Side-chain changes in a nanobody against a Microvirga DUF6894 protein

The target, a DUF6894 family protein from Microvirga (possibly one domain of it): MRYYFNLTNGEVAIRDEEGVDVSDIQMAMIYALEVVEELRAEDSTNSELWRGWRLEIVDAAGRMVQSIPLEAPSVQ

The starting nanobody: QVQLQESGGGLVQAGGSLRLSCAASGSDAEIRVLTWYRQAPGKQREWVATMTSSLITFYASSVEGRFTLSRDNAKNTVYLQMNSLKPEDTAVYYCNLFRDRQEYWGQGTQVTVSS

Folding the sequences together gives this model.
């Protein structure tokens, strides 16, 4: 199944035109975690840059299946 | 281009322990998110556990409390410590990661738990 991984802050959208073929939604969630970790790693001060941004998982029918905030929680 | 190598499988009695290793190598092989799956004969592949680069871990309910993920960054290796093993844990265990929109899988390591 093909899923798309879009970035948005509610005003700006960066659409994933390519998508990724994975076996199910759980694999899509794992890939989404990889994307989020990569984006957070590229910005060492990441809290301000990613304020209000989220990664949206969209299926081939255009339905949003999941949304993951990019702003890192304050955890130890 | 990433290569994954599982090791540490074997034959063990119920209640015993094993530690599996998944070593990643190749260009751009730094582990960010690594996942363990298992597949028993005649069954679908089953998610077991996932570790992120921030050391956040997720476990399937069937293994939670018995299995523990850890990592050694110097060796670019993730470990799956399996305690209190049951015959139901018998399977080939695979590690998996994504890089550049592609999945990478190891060849698997056999775990056999005798009653």
């Amino acid at each position: 199944m093909r899923y798309y991984f879009n970035l948005t802050n509610g005003e700006v959208a960066i659409r994933d035109e390519e998508g990724v073929d994975v076996s199910d939604i759980q694999m899509a969630m794992i890939y989404a975690l990889e994307v989020v970790e990569e984006l957070r790693a590229e910005d060492s001060t990441n809290s301000e840059l990613w304020r209000g941004w989220r990664l949206e998982i969209v299926d081939a029918a255009g339905r949003m299946v999941q949304s993951i905030p990019l702003e890192a929680p304050s955890v130890q | 281009q990433v290569q994954l190598q599982e090791s540490g499988g074997g034959l063990v009695q119920a209640g015993g322990s094993l530690r599996l290793s998944c070593a990643a190598s190749g260009s751009d092989a730094e582990i960010r998110v690594l996942t363990w799956y298992r597949q028993a004969p005649g069954k679908q592949r089953e998610w077991v556990a996932t570790m992120t680069s921030s050391l956040i871990t997720f476990y399937a309910s069937s293994v939670e409390g018995r299995f523990t993920l850890s990592r050694d960054n110097a060796k670019n290796t993730v470990y799956l410590q399996m305690n209190s093993l049951k015959p139901e844990d018998t399977a080939v265990y695979y590690c998996n990661l994504f890089r550049d929109r592609q999945e990478y899988w190891g060849q698997g390591t056999q775990v056999t738990v005798s009653s």

The site centres on a target helix with a hydrophobic stretch (M27, I30, Y31, L33) followed by acids (E34, E37, E38), near the acidic loop residues D16 and E18. The nanobody covers it with all three CDRs and some framework. Numbering runs sequentially along each chain, not by an antibody scheme. All structures and binding outcomes here are computed, and none is measured.

1. T to M at position 50, in CDR2, gives a predicted loss against the starting design. The threonine only grazes target I30. Methionine reaches target L33, but binder T35 loses its packing on target I30, so the longer side chain may disturb a neighbouring fit.

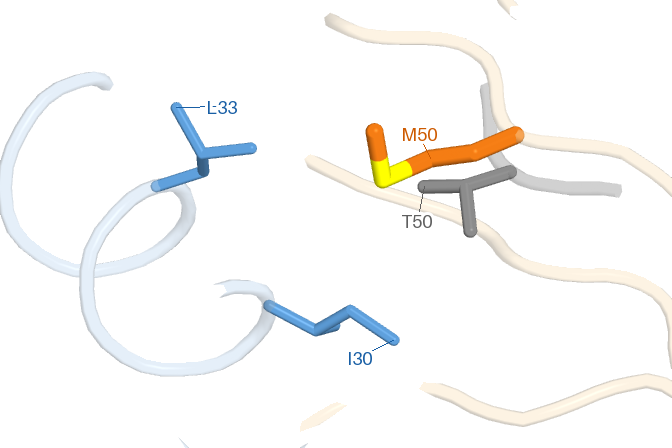
T to M at position 50 near target I30 and L33, with the old side chain gray, the new one orange and target residues blue. Here and below, any dashes link polar atoms that lie close in one sampled model; the text follows the consensus of the predictions, so the two can differ.

2. F to R at position 98, in CDR3, scores far below the running best. The phenylalanine lies against target V22, M27, I30, Y31 and E34, and with arginine no reliable binding mode emerges. Burying a charge in this mostly hydrophobic patch is probably costly.

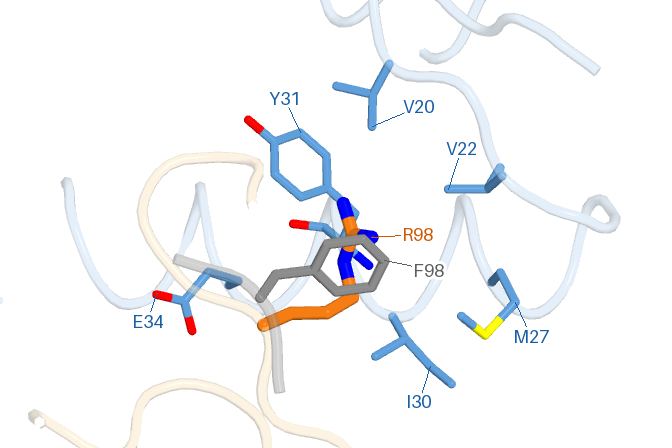
F to R at position 98, overlaid on the earlier pose, with target V20, V22, M27, I30, Y31 and E34.

3. S to N at position 54, in CDR2, together with F to R at position 98, brings a large predicted loss. The serine has only a faint contact with target E37, and the variant cannot be placed with confidence. The arginine does this alone, so we learn little about the asparagine.

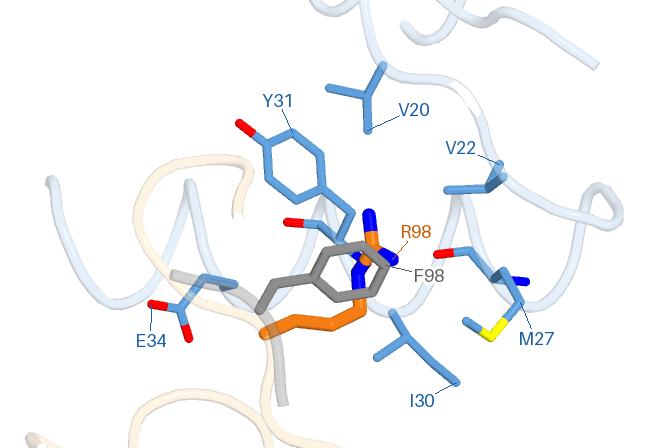
F to R at position 98 in this double change, overlaid on the earlier pose, with target V20, V22, M27, I30, Y31 and E34.

4. R to H at position 32, in CDR1, plus S to R at position 54, falls far below the running best. Binder R32 lies along target E34, E37 and E38 and forms a salt bridge with E34. Shorter, mostly neutral histidine is unlikely to replace that, but the new pose is uncertain and either change could be responsible.

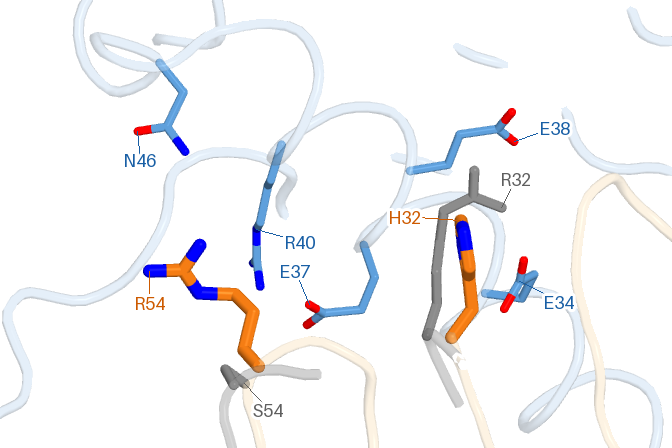
R to H at position 32 and S to R at position 54, overlaid on the earlier pose, with target E34, E37, E38, R40 and N46.

5. V to T at position 33, in CDR1, with S to D at position 53, in CDR2, produces a large predicted loss. The valine packs against target L33, E34 and E37, and the serine hydrogen-bonds to E37. No dependable pose remains. Aspartate may repel that glutamate and threonine may weaken the packing, but the effects cannot be separated.

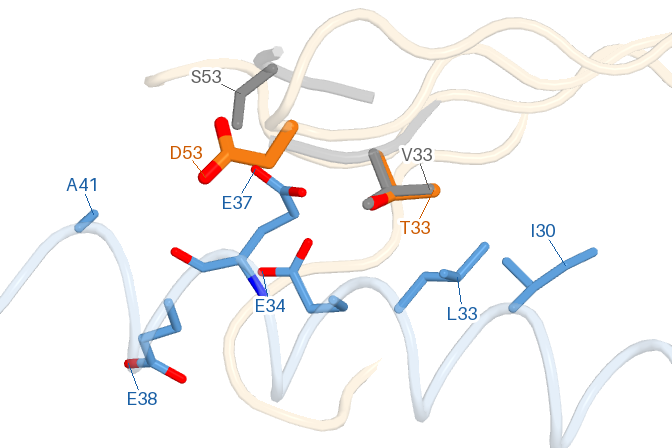
V to T at position 33 and S to D at position 53, overlaid on the earlier pose, with target I30, L33, E34, E37, E38 and A41.

6. F to Y at position 58, in CDR2, is a predicted gain and becomes the running best. Either ring just brushes target L33, so the local contact does not explain the result. Elsewhere, binder S54 gains a backbone hydrogen bond to target E37 and binder E103 leaves target M27, which suggests a small resettling of the interface.

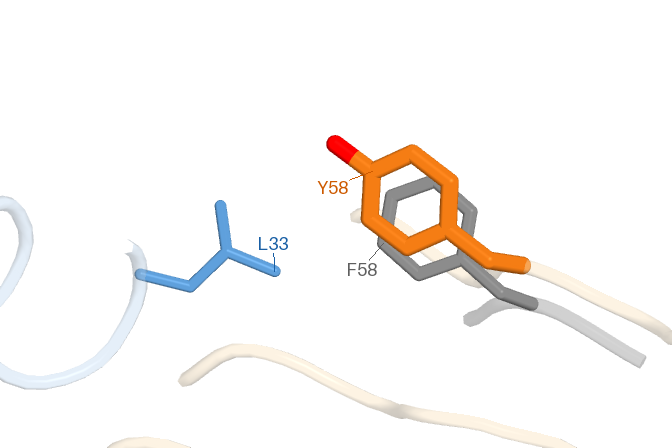
F to Y at position 58, beside target L33.

7. S to L at position 53 scores about level with the running best and is not kept. Leucine packs against target E37 where serine made a hydrogen bond, and binder T52 now bonds to that glutamate. The neighbour appears to compensate.

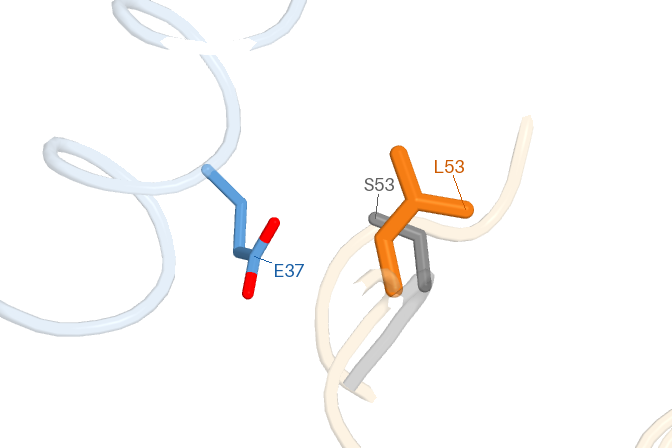
S to L at position 53, beside target E37.

8. T to I at position 52, in CDR2, combined with F to I at position 98, scores far below the running best. The threonine rests on target E37 and the phenylalanine on the hydrophobic patch, while the variant has no trustworthy pose. Losing a hydroxyl beside the acid could matter, as could the new shape at 98, and neither is tested alone.

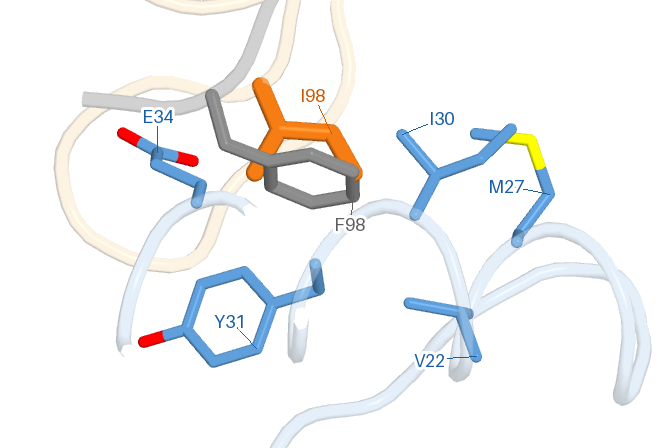
F to I at position 98, with target V22, M27, I30, Y31 and E34.

9. R to L at position 101, in CDR3, causes a large predicted loss. Arginine forms salt bridges with target D16 and E18 and hydrogen-bonds to the backbone of target G19. Leucine keeps the packing on target V20 and Y31 but can make none of those polar links, which likely explains the drop.

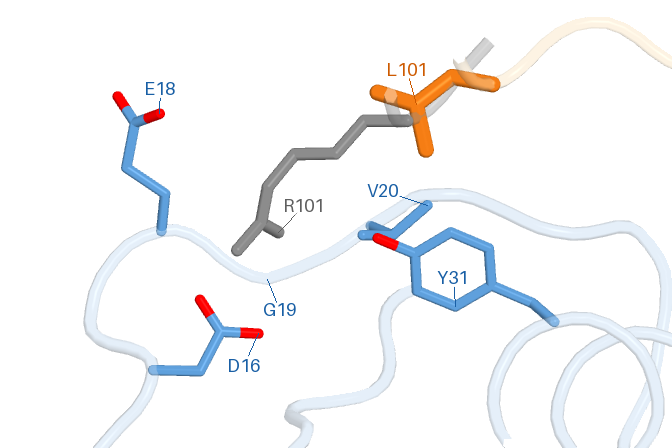
R to L at position 101, with target D16, E18, G19, V20 and Y31.

10. Y to L at position 58 lands below the running best. The light touch on target L33 goes, as do binder S54's backbone bond to target E37 and binder W105's packing on target M27, although binder E103 returns to M27. Tyrosine outscores both phenylalanine and leucine here, perhaps by helping to position CDR2.

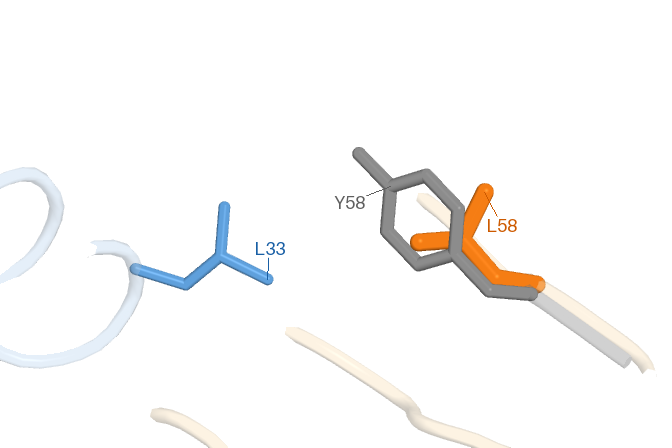
Y to L at position 58, beside target L33.

11. R to E at position 32, along with R to Y at position 101, yields a large predicted loss. The model finds no convincing way to seat this variant. Both arginines pair with target acids, so the pair plausibly removes attraction and adds repulsion near target E34, though each change's share is unknown.

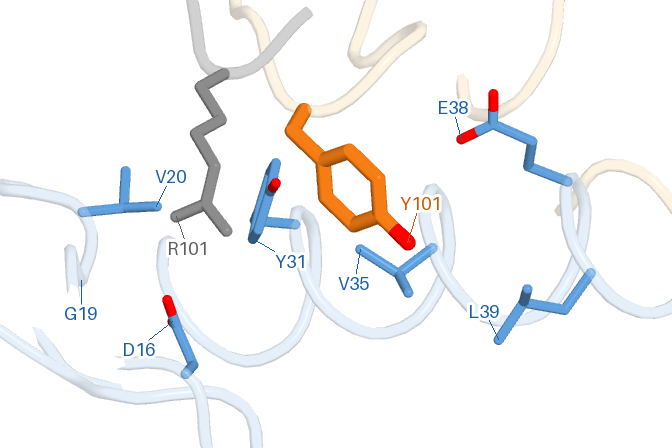
R to Y at position 101, overlaid on the earlier pose, with target D16, G19, V20, Y31, V35, E38 and L39.

12. S to L at position 54 scores far below the running best. Serine now hydrogen-bonds to target E37 through both backbone and side chain, whereas leucine merely skims target E37 and R40. Binder R32 also loses its packing on target E37, and binder F98 on target E34. A small polar residue seems to fit this spot best.

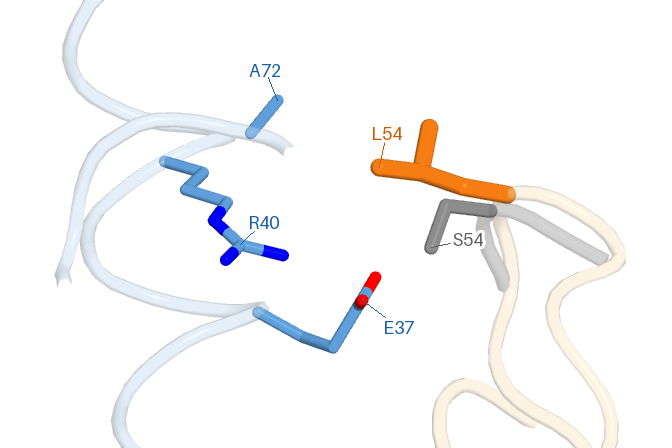
S to L at position 54, with target E37, R40 and A72.

13. With R to N at position 32, the predicted loss is large. Asparagine holds no lasting contact, so the salt bridge to target E34 disappears and the nanobody shifts. Binder T35 moves from target I30 to M27, and binder V33 leaves target L33. Arginine's reach and charge probably hold this end in place, consistent with the histidine and glutamate designs.

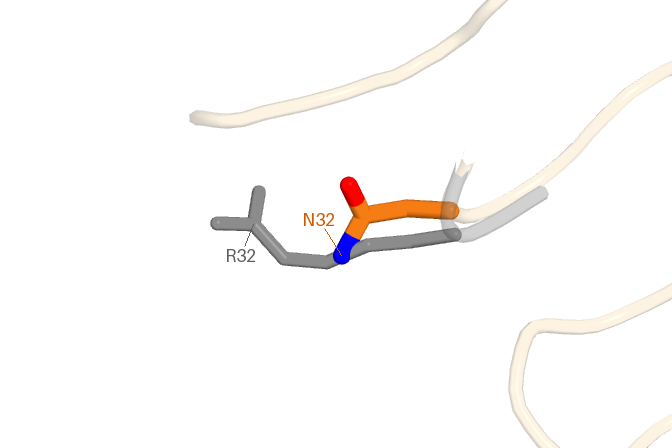
R to N at position 32, with the old binder overlaid on the new pose and no target residue near enough to draw.

14. F to V at position 98 scores above the running best and replaces it. Valine packs only on target Y31, much less than the ring covers, while binder E103 comes to lie against target M27 and Y31. The smaller hydrophobic residue may let CDR3 settle closer. Similar isoleucine scores poorly in design 8, but there position 52 changes too.

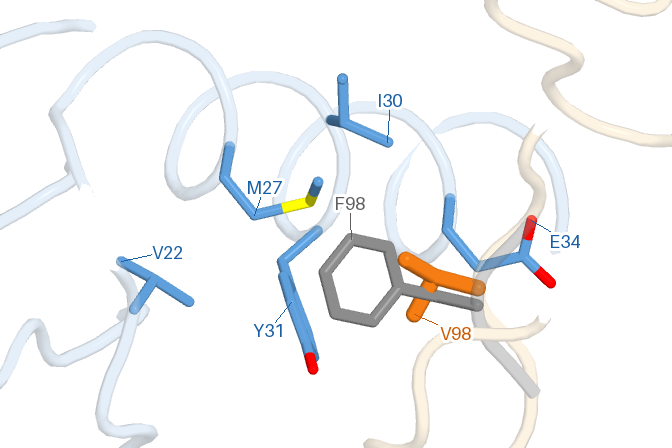
F to V at position 98, with target V22, M27, I30, Y31 and E34.

15. R to N at position 99, in CDR3, results in a predicted loss. A salt bridge to target E34 dwindles to a marginal contact, and binder R101 stops packing on target E18. Binder V98 gains packing on target E34 and binder E103 a hydrogen bond to target Y31, apparently too little to replace the charge pair.

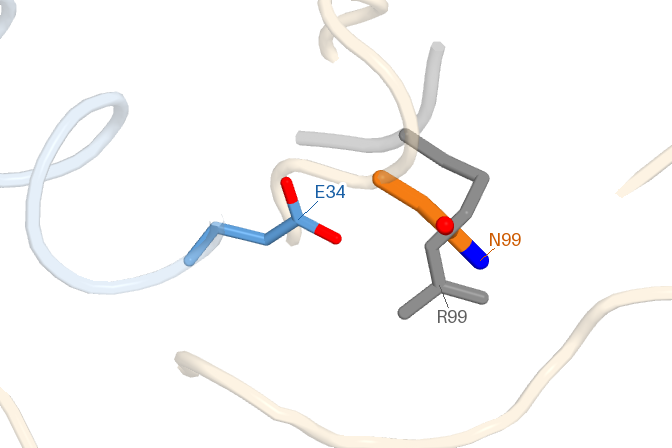
R to N at position 99, beside target E34.

16. T to S at position 35, in CDR1, with N to T at position 96, in CDR3, delivers a predicted gain and is kept. Serine retains the packing on target I30, and position 96 still grazes target M27 but no longer I30. Binder framework residue Y37 gains hydrogen bonds to target D24 and the backbone of target M27. Trimming these side chains may let the framework approach, but neither change can be credited alone.

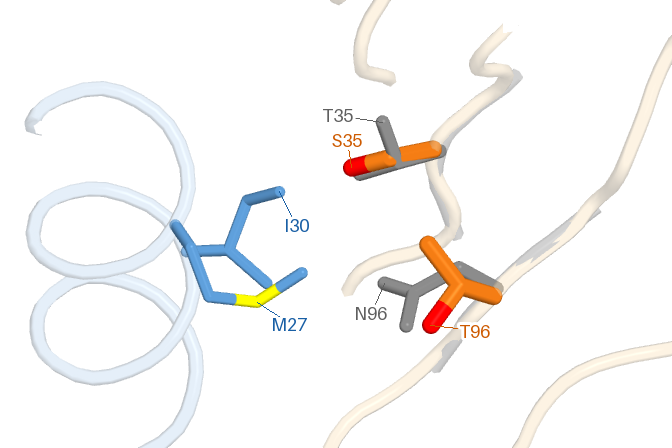
T to S at position 35 and N to T at position 96, with target M27 and I30.

Design 16 is the best overall, with a confidently modelled interface and predicted binding far above the start. It carries S35, Y58, T96 and V98.

Its sequence: QVQLQESGGGLVQAGGSLRLSCAASGSDAEIRVLSWYRQAPGKQREWVATMTSSLITYYASSVEGRFTLSRDNAKNTVYLQMNSLKPEDTAVYYCTLVRDRQEYWGQGTQVTVSS

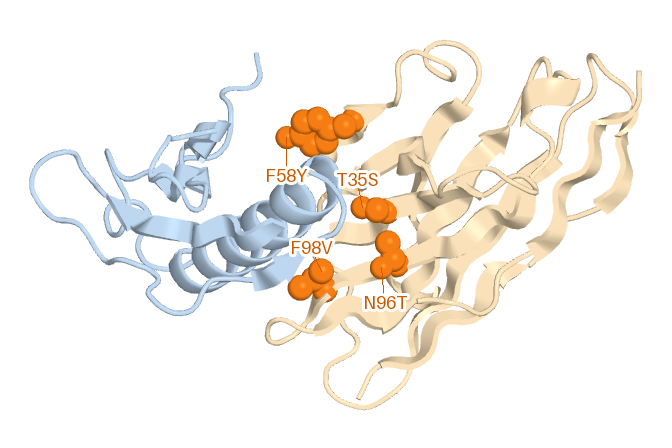
The final complex, with the target pale blue, the binder pale orange and side chains that differ from the start as orange spheres.

For this target, the predictions favor long, positive side chains facing the acids: binder R32 and R99 at target E34, and binder R101 at the loop around target D16. Around target E37 they favor hydrogen-bond donors in CDR2, particularly serine at binder position 54, while 53 tolerates leucine.

Over the hydrophobic stretch, they favor modest side chains: binder V98 on target I30 and Y31, the S35 and T96 pair, and threonine over methionine at 50. Tyrosine is preferred at binder 58. Binder V33 and framework residues Y37, W47 and W105 also pack on the helix, though none is changed alone.

The things to avoid are removing those arginines, putting arginine at binder 98, adding bulk at 50 or 54, and probably placing acids opposite the target's glutamates.